The target is GlcG protein. Its site combines several helices, the loops beside them and a short stretch of strand, and offers a mix of nonpolar side chains, charged groups and exposed backbone.

Target sequence: MKTLSFFFGASILALASSSAFAATHQQLDNAQALQVISSVKASLAAQKSFGCVAVVDVSGTLLAFERLDGAPLGCVDASIGKARTSALYRAPSVKFMERLQKGENTVLEIPHAVALGGGYPLTLNGEVVGAVGVSTPVQALDNQASETAAQALK

The starting design is a helical minibinder of 74 residues: MSMRERAVERIIRVLGFDRYLAELLEEDAEYFLREYRAFGRPDSDRSFTRYLALRFIEMHGVEAPDRLLRRLAQ

Computed backbone of the complex, before any changes:
């Protein structure tokens, strides 16, 4: 009897509780994080460059990381910091570098922010679900590779 | 004294670089000045000094406490 009325449709929508199905609860999974890393590596290979790539969730917690051979010594912390900046503040980390360069010294007081380009938010269906951070010898490549990888993730 | 030389001197003094790091910074500073200018940023002692310090730390893994990096912003 009750199964039938399911099918109260609506009420048991509770059922189908839209929230419980929240595919809308967009979370970046490990496979997607590895896809982002693969995209960055392709950009770096095209420029014959190397570095670190970090992918974090919305809290700035590391999901995936790769350090290429020959990467700069400080790239581990830098790539993670750039990613965390973009995840927590939902903006490309180059925007923080630009604010500092324009004289907004207080940008250095923002918790967990790194004022270097190379971090970019990752979005799914218009929602920020994490971020990527790229650290190579070349700042322009960091900006381009992180943005390109983010754009490749729908 | 050029903007590059002033930036190098301030970083060495504020971050307390030893002779090895100071020489390495002096060697790298011209490269980072060119990189900075390629962004089209205005030449500003404070802006370039902060950029140089951050990029140098990123490249070489030098530890720099946030409080000292903030002094460069002042």
């Amino acid at each position: 009897m009750k199964t039938l009325s399911f099918f109260f449709g609506a009420s048991i929508l509770a059922l189908a509780s839209s929230s419980a199905f929240a595919a809308t609860h967009q979370q970046l999974d490990n496979a997607q994080a590895l896809q982002v890393i693969s995209s960055v590596k392709a950009s770096l290979a095209a420029q014959k460059s190397f570095g670190c790539v970090a992918v974090v969730d919305v809290s700035g917690t590391l999901l995936a990381f790769e350090r290429l051979d020959g990467a700069p010594l400080g790239c581990v912390d830098a790539s993670i910091g750039k990613a965390r900046t973009s995840a927590l503040y939902r903006a490309p980390s180059v925007k923080f570098m630009e604010r500092l360069q324009k004289g907004e010294n207080t940008v250095l007081e923002i918790p967990h922010a790194v004022a270097l380009g190379g971090g970019y938010p990752l979005t799914l269906n218009g929602e920020v679900v994490g971020a990527v951070g790229v650290s190579t010898p070349v700042q322009a490549l960091d900006n381009q590779a992180s943005e390109t990888a983010a754009q490749a993730l729908k | 004294m050029s903007m590059r030389e002033r930036a190098v001197e301030r970083i060495i003094r504020v971050l307390g670089f030893d002779r090895y790091l100071a020489e390495l910074l002096e060697e790298d500073a011209e490269y980072f000045l060119r990189e900075y200018r390629a962004f089209g940023r205005p030449d500003s002692d404070r802006s370039f000094t902060r950029y140089l310090a951050l990029r140098f730390i990123e490249m070489h893994g030098v530890e720099a406490p946030d409080r000292l990096l903030r002094r460069l912003a002042q």

All structures and binding effects described here come from computation, and none is measured.

In the starting model, binder helix 3 lies across the site, reaching from target Leu100 and Gln101 past Leu116 to Lys82 and Pro72. Helix 2 meets target Met97, Pro137 and Gln139, and helix 4 meets target Asn105 and Glu109. Each mutant makes one replacement in the binder and is compared with the parent sequence, meaning the best design up to that point.

E58F, in helix 3, is predicted to be strongly deleterious. Binder Glu58 forms a salt bridge with target Lys82, hydrogen-bonds to Ser135, rests against Ala78 and Leu116, and makes a main-chain hydrogen bond with Gly74. The mutant cannot be placed on the target with confidence. A phenyl ring can supply neither polar side-chain interaction and may also be too bulky here.

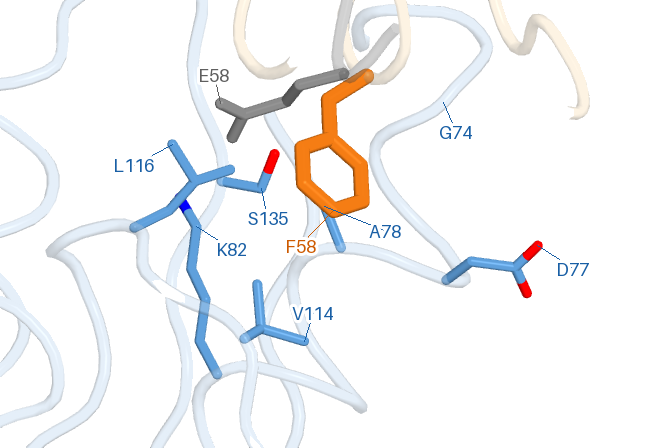
E58F laid onto the parent's pose, with the old side chain in gray, the new one in orange and target residues including Ala78, Lys82, Leu116 and Ser135 in blue. Only one of the repeated predictions is pictured each time, with dashes for its possible hydrogen bonds; the description keeps to bonds found in a majority of the models.

The R46P mutant scores far below the parent sequence. Binder Arg46, in helix 3, only grazes target Asn105, so lost contacts hardly explain why the mutant has no reliable binding mode. Proline lacks a backbone NH and restricts the chain, and it may distort the helix that carries much of the interface.

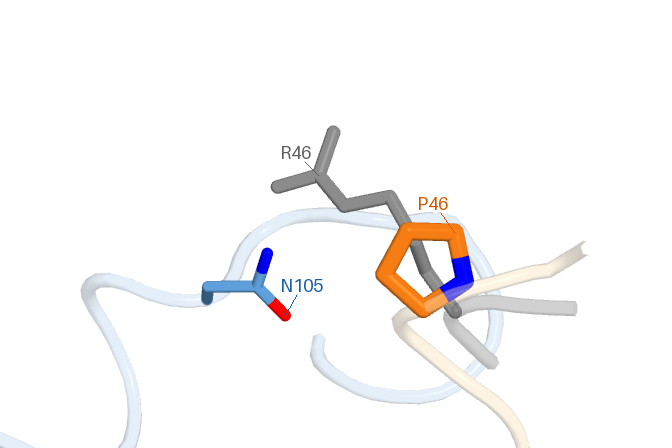
R46P beside target Asn105.

With R55N, also in helix 3, the design is expected to be a much weaker binder. Binder Arg55 lies against target Leu116 and hydrogen-bonds to the backbone of Pro137, whereas the mutant's placement is uncertain. Asparagine can donate hydrogen bonds too, but is probably too short to span these partners.

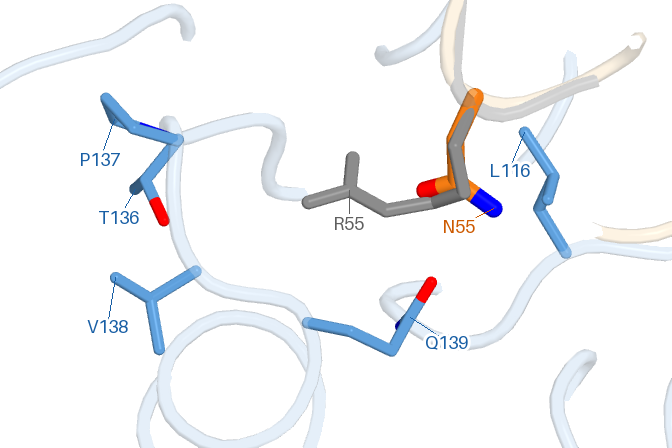
R55N laid onto the parent's pose, with target Leu116, Pro137 and Gln139.

R70Q, in helix 4, is predicted to be neutral. Binder Arg70 leans on target Glu109 and forms a salt bridge with it, while glutamine scarcely reaches that residue. Elsewhere, target Leu116 trades its contact with binder Glu58 for one with binder Tyr51. The salt bridge appears to add little, as is common for ion pairs exposed to water. Arg70 stays.

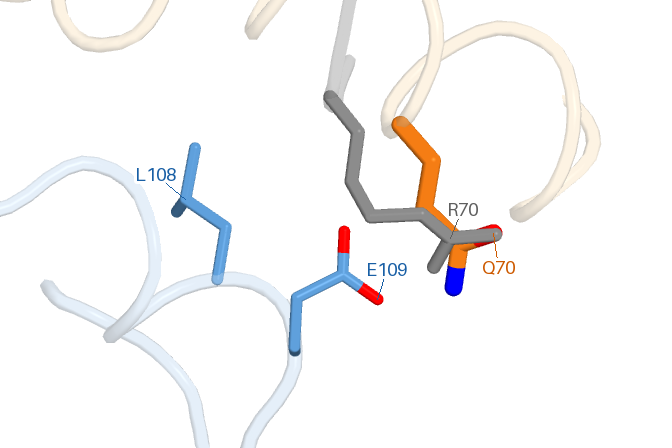
R70Q with target Leu108 and Glu109.

Replacement M59T scores far below the parent sequence. In helix 3, binder Met59 fits against target Pro72 and Pro137, and its backbone hydrogen-bonds to that of Leu73. Threonine yields no dependable model of the complex. Its short, branched side chain probably cannot bridge the two target loops as flexible methionine does, and it is less suited to a helix.

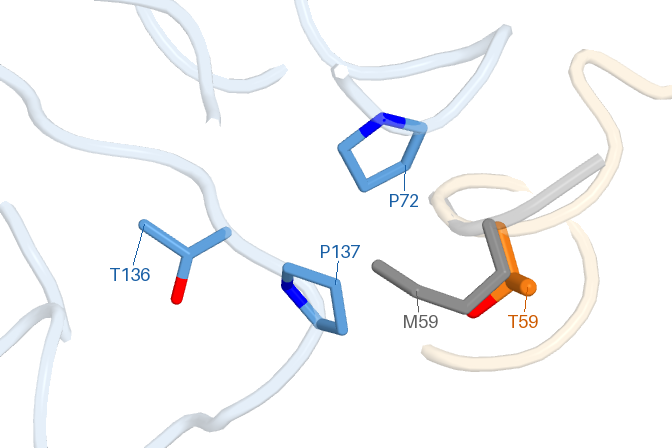
M59T with target Pro72, Thr136 and Pro137.

R70L scores about level with the parent sequence. Leucine gives up the salt bridge to target Glu109 but still touches that residue and adds contact with target Leu108. Taken with R70Q, this suggests that the position needs no positive charge and gains little from a nonpolar substitute. The replacement is not kept.

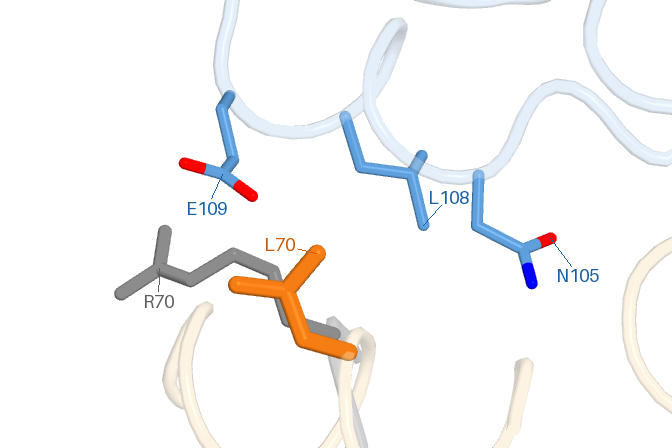
R70L with target Asn105, Leu108 and Glu109.

F39E, in helix 2, is predicted to be deleterious. The ring of binder Phe39 covers target Met97 and Gln139, while glutamate only brushes Gln139 and Ala140. Binder Arg41 picks up contact with target Met97, apparently without making up the loss. A carboxylate is likely a poor substitute for a ring beside nonpolar methionine.

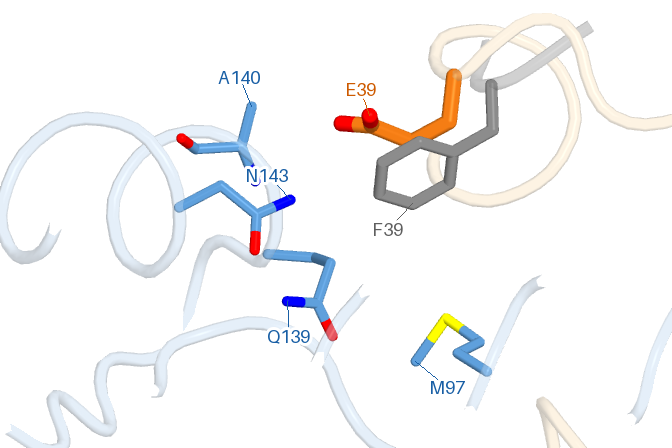
F39E with target Met97, Gln139, Ala140 and Asn143.

D66R, in helix 4, is predicted to be strongly beneficial, and this mutant becomes the parent sequence. Binder Asp66 has no persistent contact with the target, and Arg66 only just reaches target Leu108. Elsewhere, binder Arg55 gains contact with target Gln139 and binder Met59 with target Thr136, while binder Ser47 loses its packing against target Gln101. These small shifts do not readily explain so large a gain. One possibility is that a positive charge suits the neighborhood of target Glu109 better than a negative one.

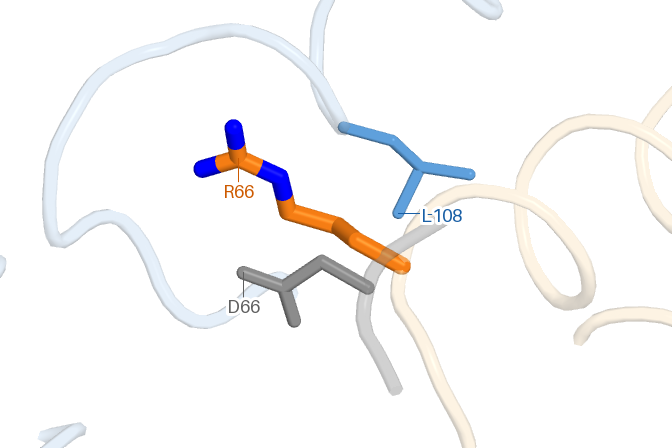
D66R beside target Leu108.

The E58Q mutant is expected to bind far more weakly than the new parent sequence. Glutamine keeps the size of binder Glu58 and would relieve its proximity to a like charge on target Asp142, yet no convincing bound arrangement emerges. Since phenylalanine and glutamine both fare badly, the charge that pairs with target Lys82 is probably what this position needs.

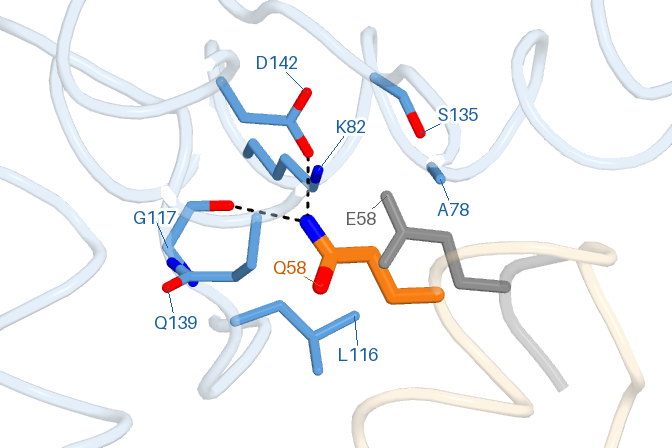
E58Q with target Lys82, Leu116, Ser135 and Asp142.

L54E scores far below the parent sequence. Binder Leu54, in helix 3, makes a hydrophobic contact with target Leu116, and with glutamate the binder's position is no longer well defined. The likely cost is burying a charge against a nonpolar surface.

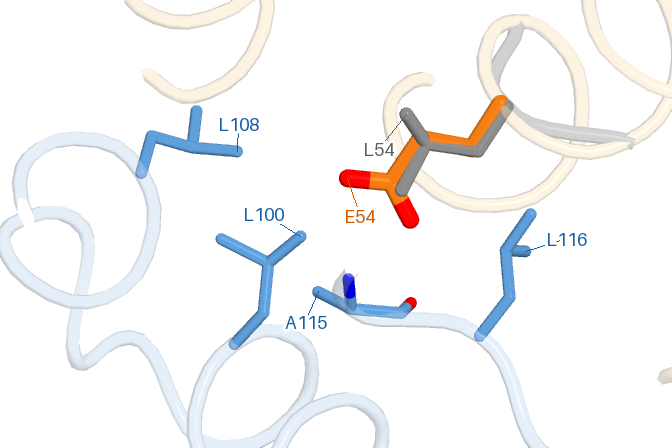
L54E laid onto the parent's pose, with target Leu100, Leu108, Ala115 and Leu116.

For S47G, in helix 3, the prediction is neutral. Binder Ser47 hydrogen-bonds to the backbone of target Gln101, which glycine hardly contacts, and the main-chain bond between binder Glu58 and target Gly74 also disappears. Neither bond seems essential, though the parent sequence keeps its serine.

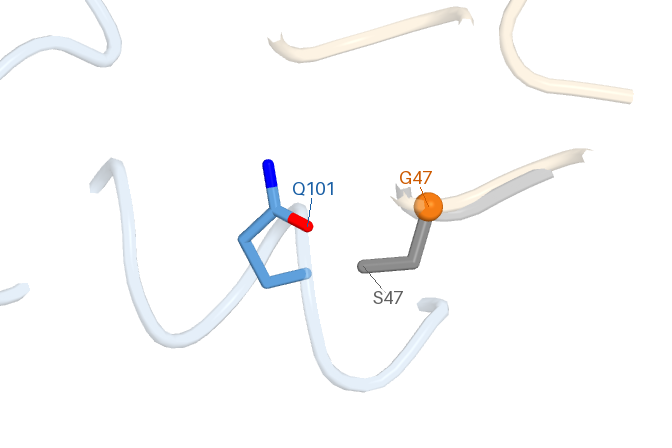
S47G beside target Gln101.

R41L, in the loop between helices 2 and 3, scores on a par with the parent sequence and is not carried forward. Leucine stays against target Gln101 but loses the hydrogen bond that arginine makes to it. Binder Ser47 gains a bond to that glutamine, while binder Glu58 loses its backbone bond to target Gly74. The arginine's polar tip appears dispensable.

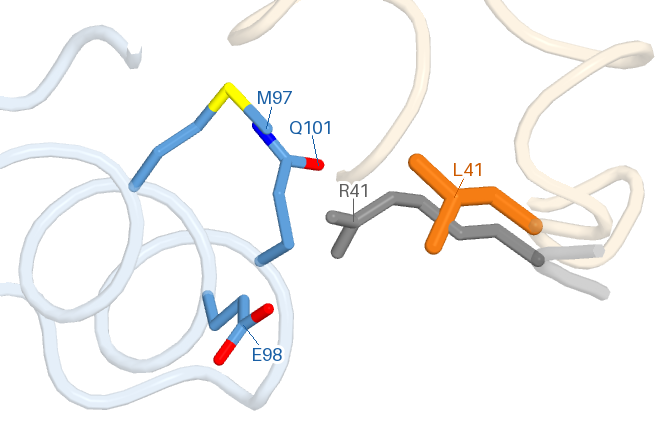
R41L with target Met97, Glu98 and Gln101.

R41F is expected to give a stronger binder, and it joins D66R in the parent sequence. Phenylalanine also gives up the hydrogen bond to target Gln101, but it spreads across Met97 and Glu98 as well as Gln101. Because leucine is neutral here, the gain probably comes from the broader coverage of a flat ring more than from removing the charge.

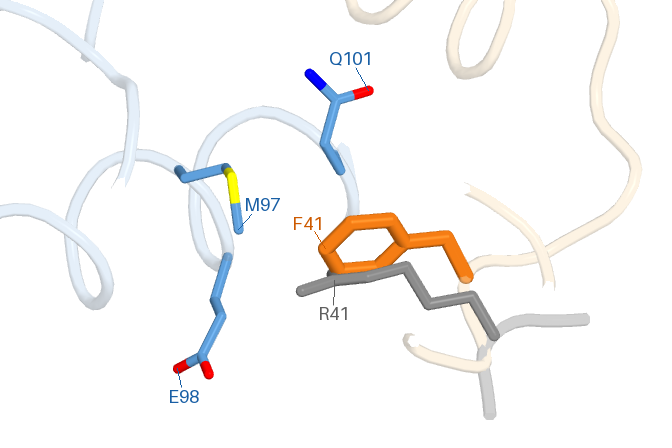
R41F with target Met97, Glu98 and Gln101.

Y51T, in helix 3, is predicted to be highly deleterious. Binder Tyr51 now lies against both target Met97 and Gln101, and threonine exchanges that packing for a hydrogen bond to Gln101. A small polar side chain apparently cannot replace the surface that the ring buries.

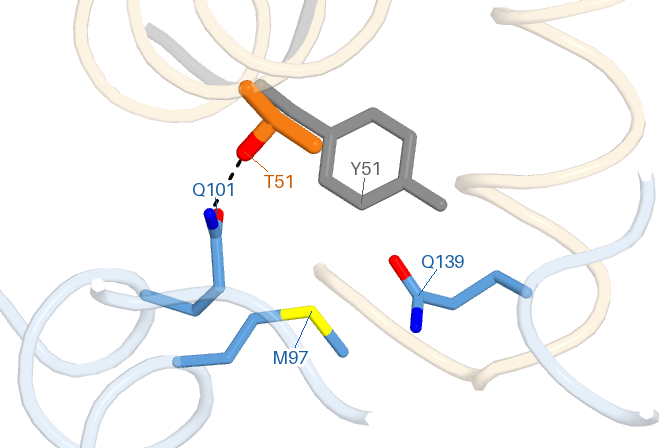
Y51T with target Met97, Gln101 and Gln139.

The R50I mutant scores above the parent sequence and takes its place. In helix 3, binder Arg50 rests on target Leu100 and hydrogen-bonds to its backbone and to target Asn105. Isoleucine keeps the nonpolar contact, and binder Arg46, one turn away, takes over those hydrogen bonds. Binder Phe39 loses a contact with target Ala140. The benefit may come from a division of labor, with a hydrophobic side chain against the leucine and a neighboring arginine satisfying the polar groups.

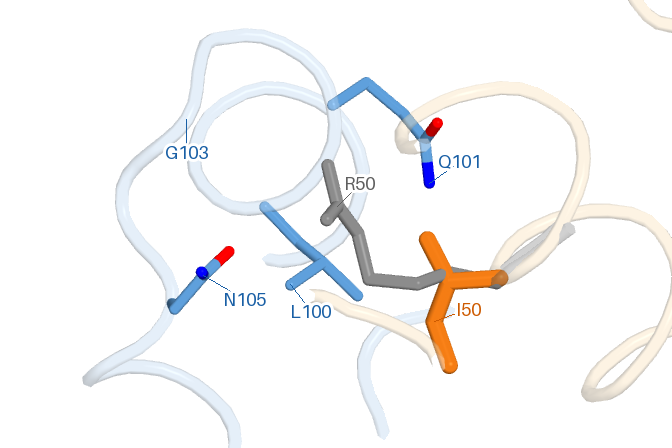
R50I with target Leu100, Gln101, Gly103 and Asn105.

With R55G, a much weaker binder is expected. Glycine keeps only a marginal contact with target Leu116 and loses the arginine's interactions with Gln139 and the Pro137 backbone. Binder Met59 also loses its contact with target Thr136 and its backbone bond to Gly74, and a new hydrogen bond from binder Tyr51 to target Gln139 does not compensate. As with R55N, lost reach is a plausible cause, and glycine may also loosen the helix.

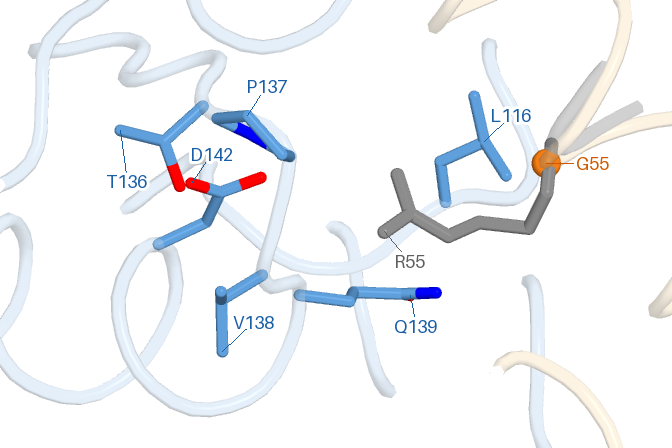
R55G with target Leu116, Thr136, Pro137 and Gln139.

Y51Q scores far below the parent sequence. Glutamine contacts target Leu100 and Gln101 but gives up the tyrosine's contact with Met97. Binder Arg46 loses its hydrogen bonds to target Leu100 and Asn105, and binder Ser47 loses one to target Gln101. Both replacements of Tyr51 remove the ring and its contact with the methionine, which suggests that this packing matters.

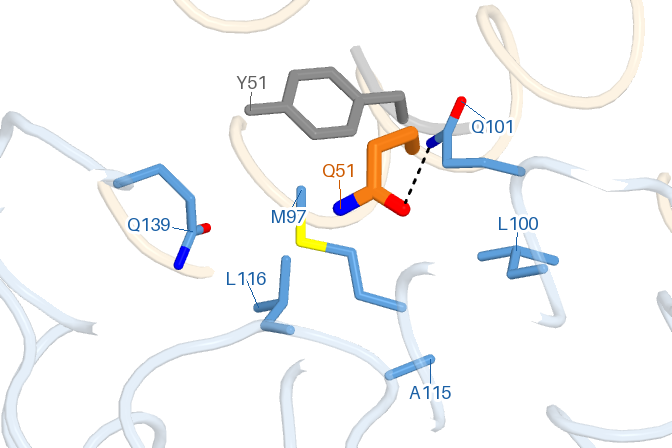
Y51Q with target Met97, Leu100, Gln101 and Leu116.

Y31I, in helix 2, is predicted to be neutral and is not adopted. Binder Tyr31 hydrogen-bonds to the backbone of target Pro137, whereas isoleucine makes no lasting contact with the target. The position seems to contribute little to the modelled binding.

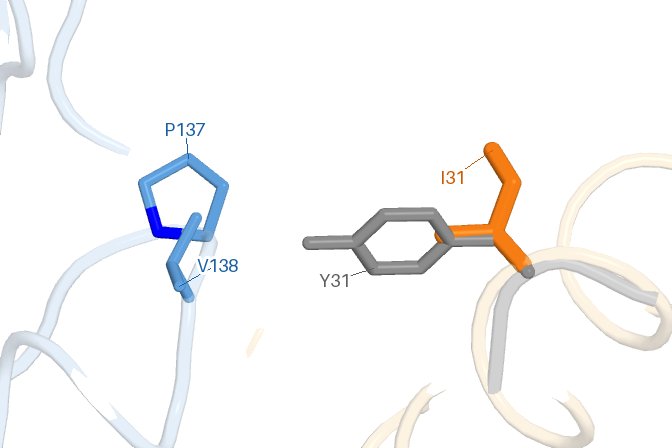
Y31I with target Pro137 and Val138.

Y31F scores about the same as the parent sequence, which keeps Tyr31. Without the hydroxyl, the hydrogen bond is gone and the ring only skims target Pro137 and Val138. In agreement with Y31I, this bond appears optional.

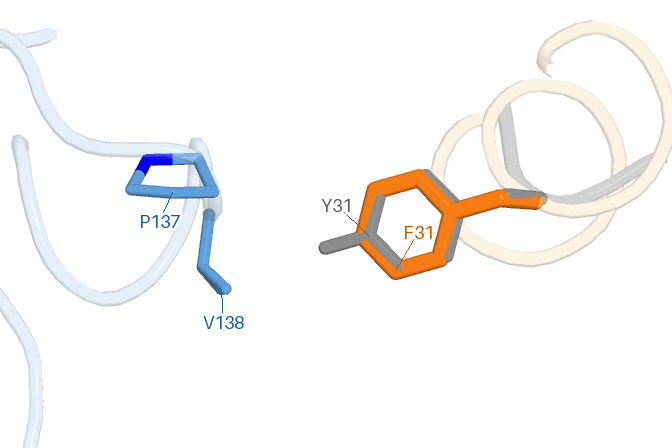
Y31F with target Pro137 and Val138.

The best design overall carries R41F, R50I and D66R. It scores far above the starting design, and its interface is predicted with confidence. In this model, binder Arg66 hydrogen-bonds to the backbone of target Leu108.

Final sequence: MSMRERAVERIIRVLGFDRYLAELLEEDAEYFLREYRAFGFPDSDRSFTIYLALRFIEMHGVEAPRRLLRRLAQ

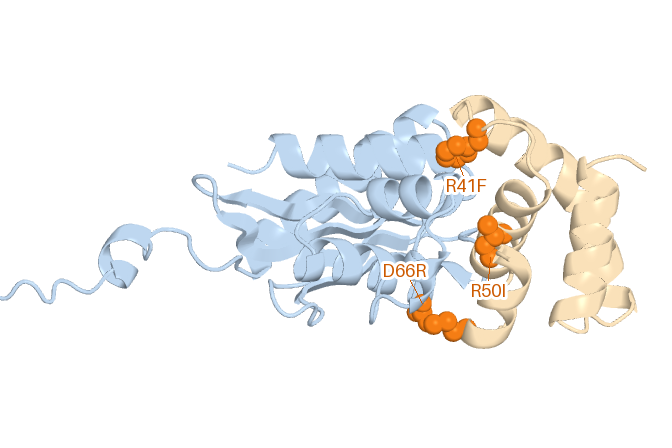
The whole final complex, with the target in pale blue, the binder in pale orange and the side chains that differ from the start as orange spheres.

The predictions favor a binder anchored by helix 3. They call for a carboxylate at position 58 facing target Lys82 and Ser135, a nonpolar side chain at 54 against target Leu116, the reach of arginine at 55 toward the target Pro137 backbone, and a long, flexible hydrophobic residue at 59 between target Pro72 and Pro137. Around target Met97 and Gln101, they favor aromatic rings at binder positions 39, 41 and 51. They also prefer isoleucine at 50 against target Leu100, with binder Arg46 supplying the nearby hydrogen bonds, and arginine over aspartate at 66.

Binder positions 31, 47 and 70 tolerate the replacements tried, even when a hydrogen bond or salt bridge is lost. The changes to avoid, by these predictions, are removing the charge at 58, placing glutamate at 39 or 54, shrinking the side chains at 51, 55 or 59, and putting proline at 46 in helix 3.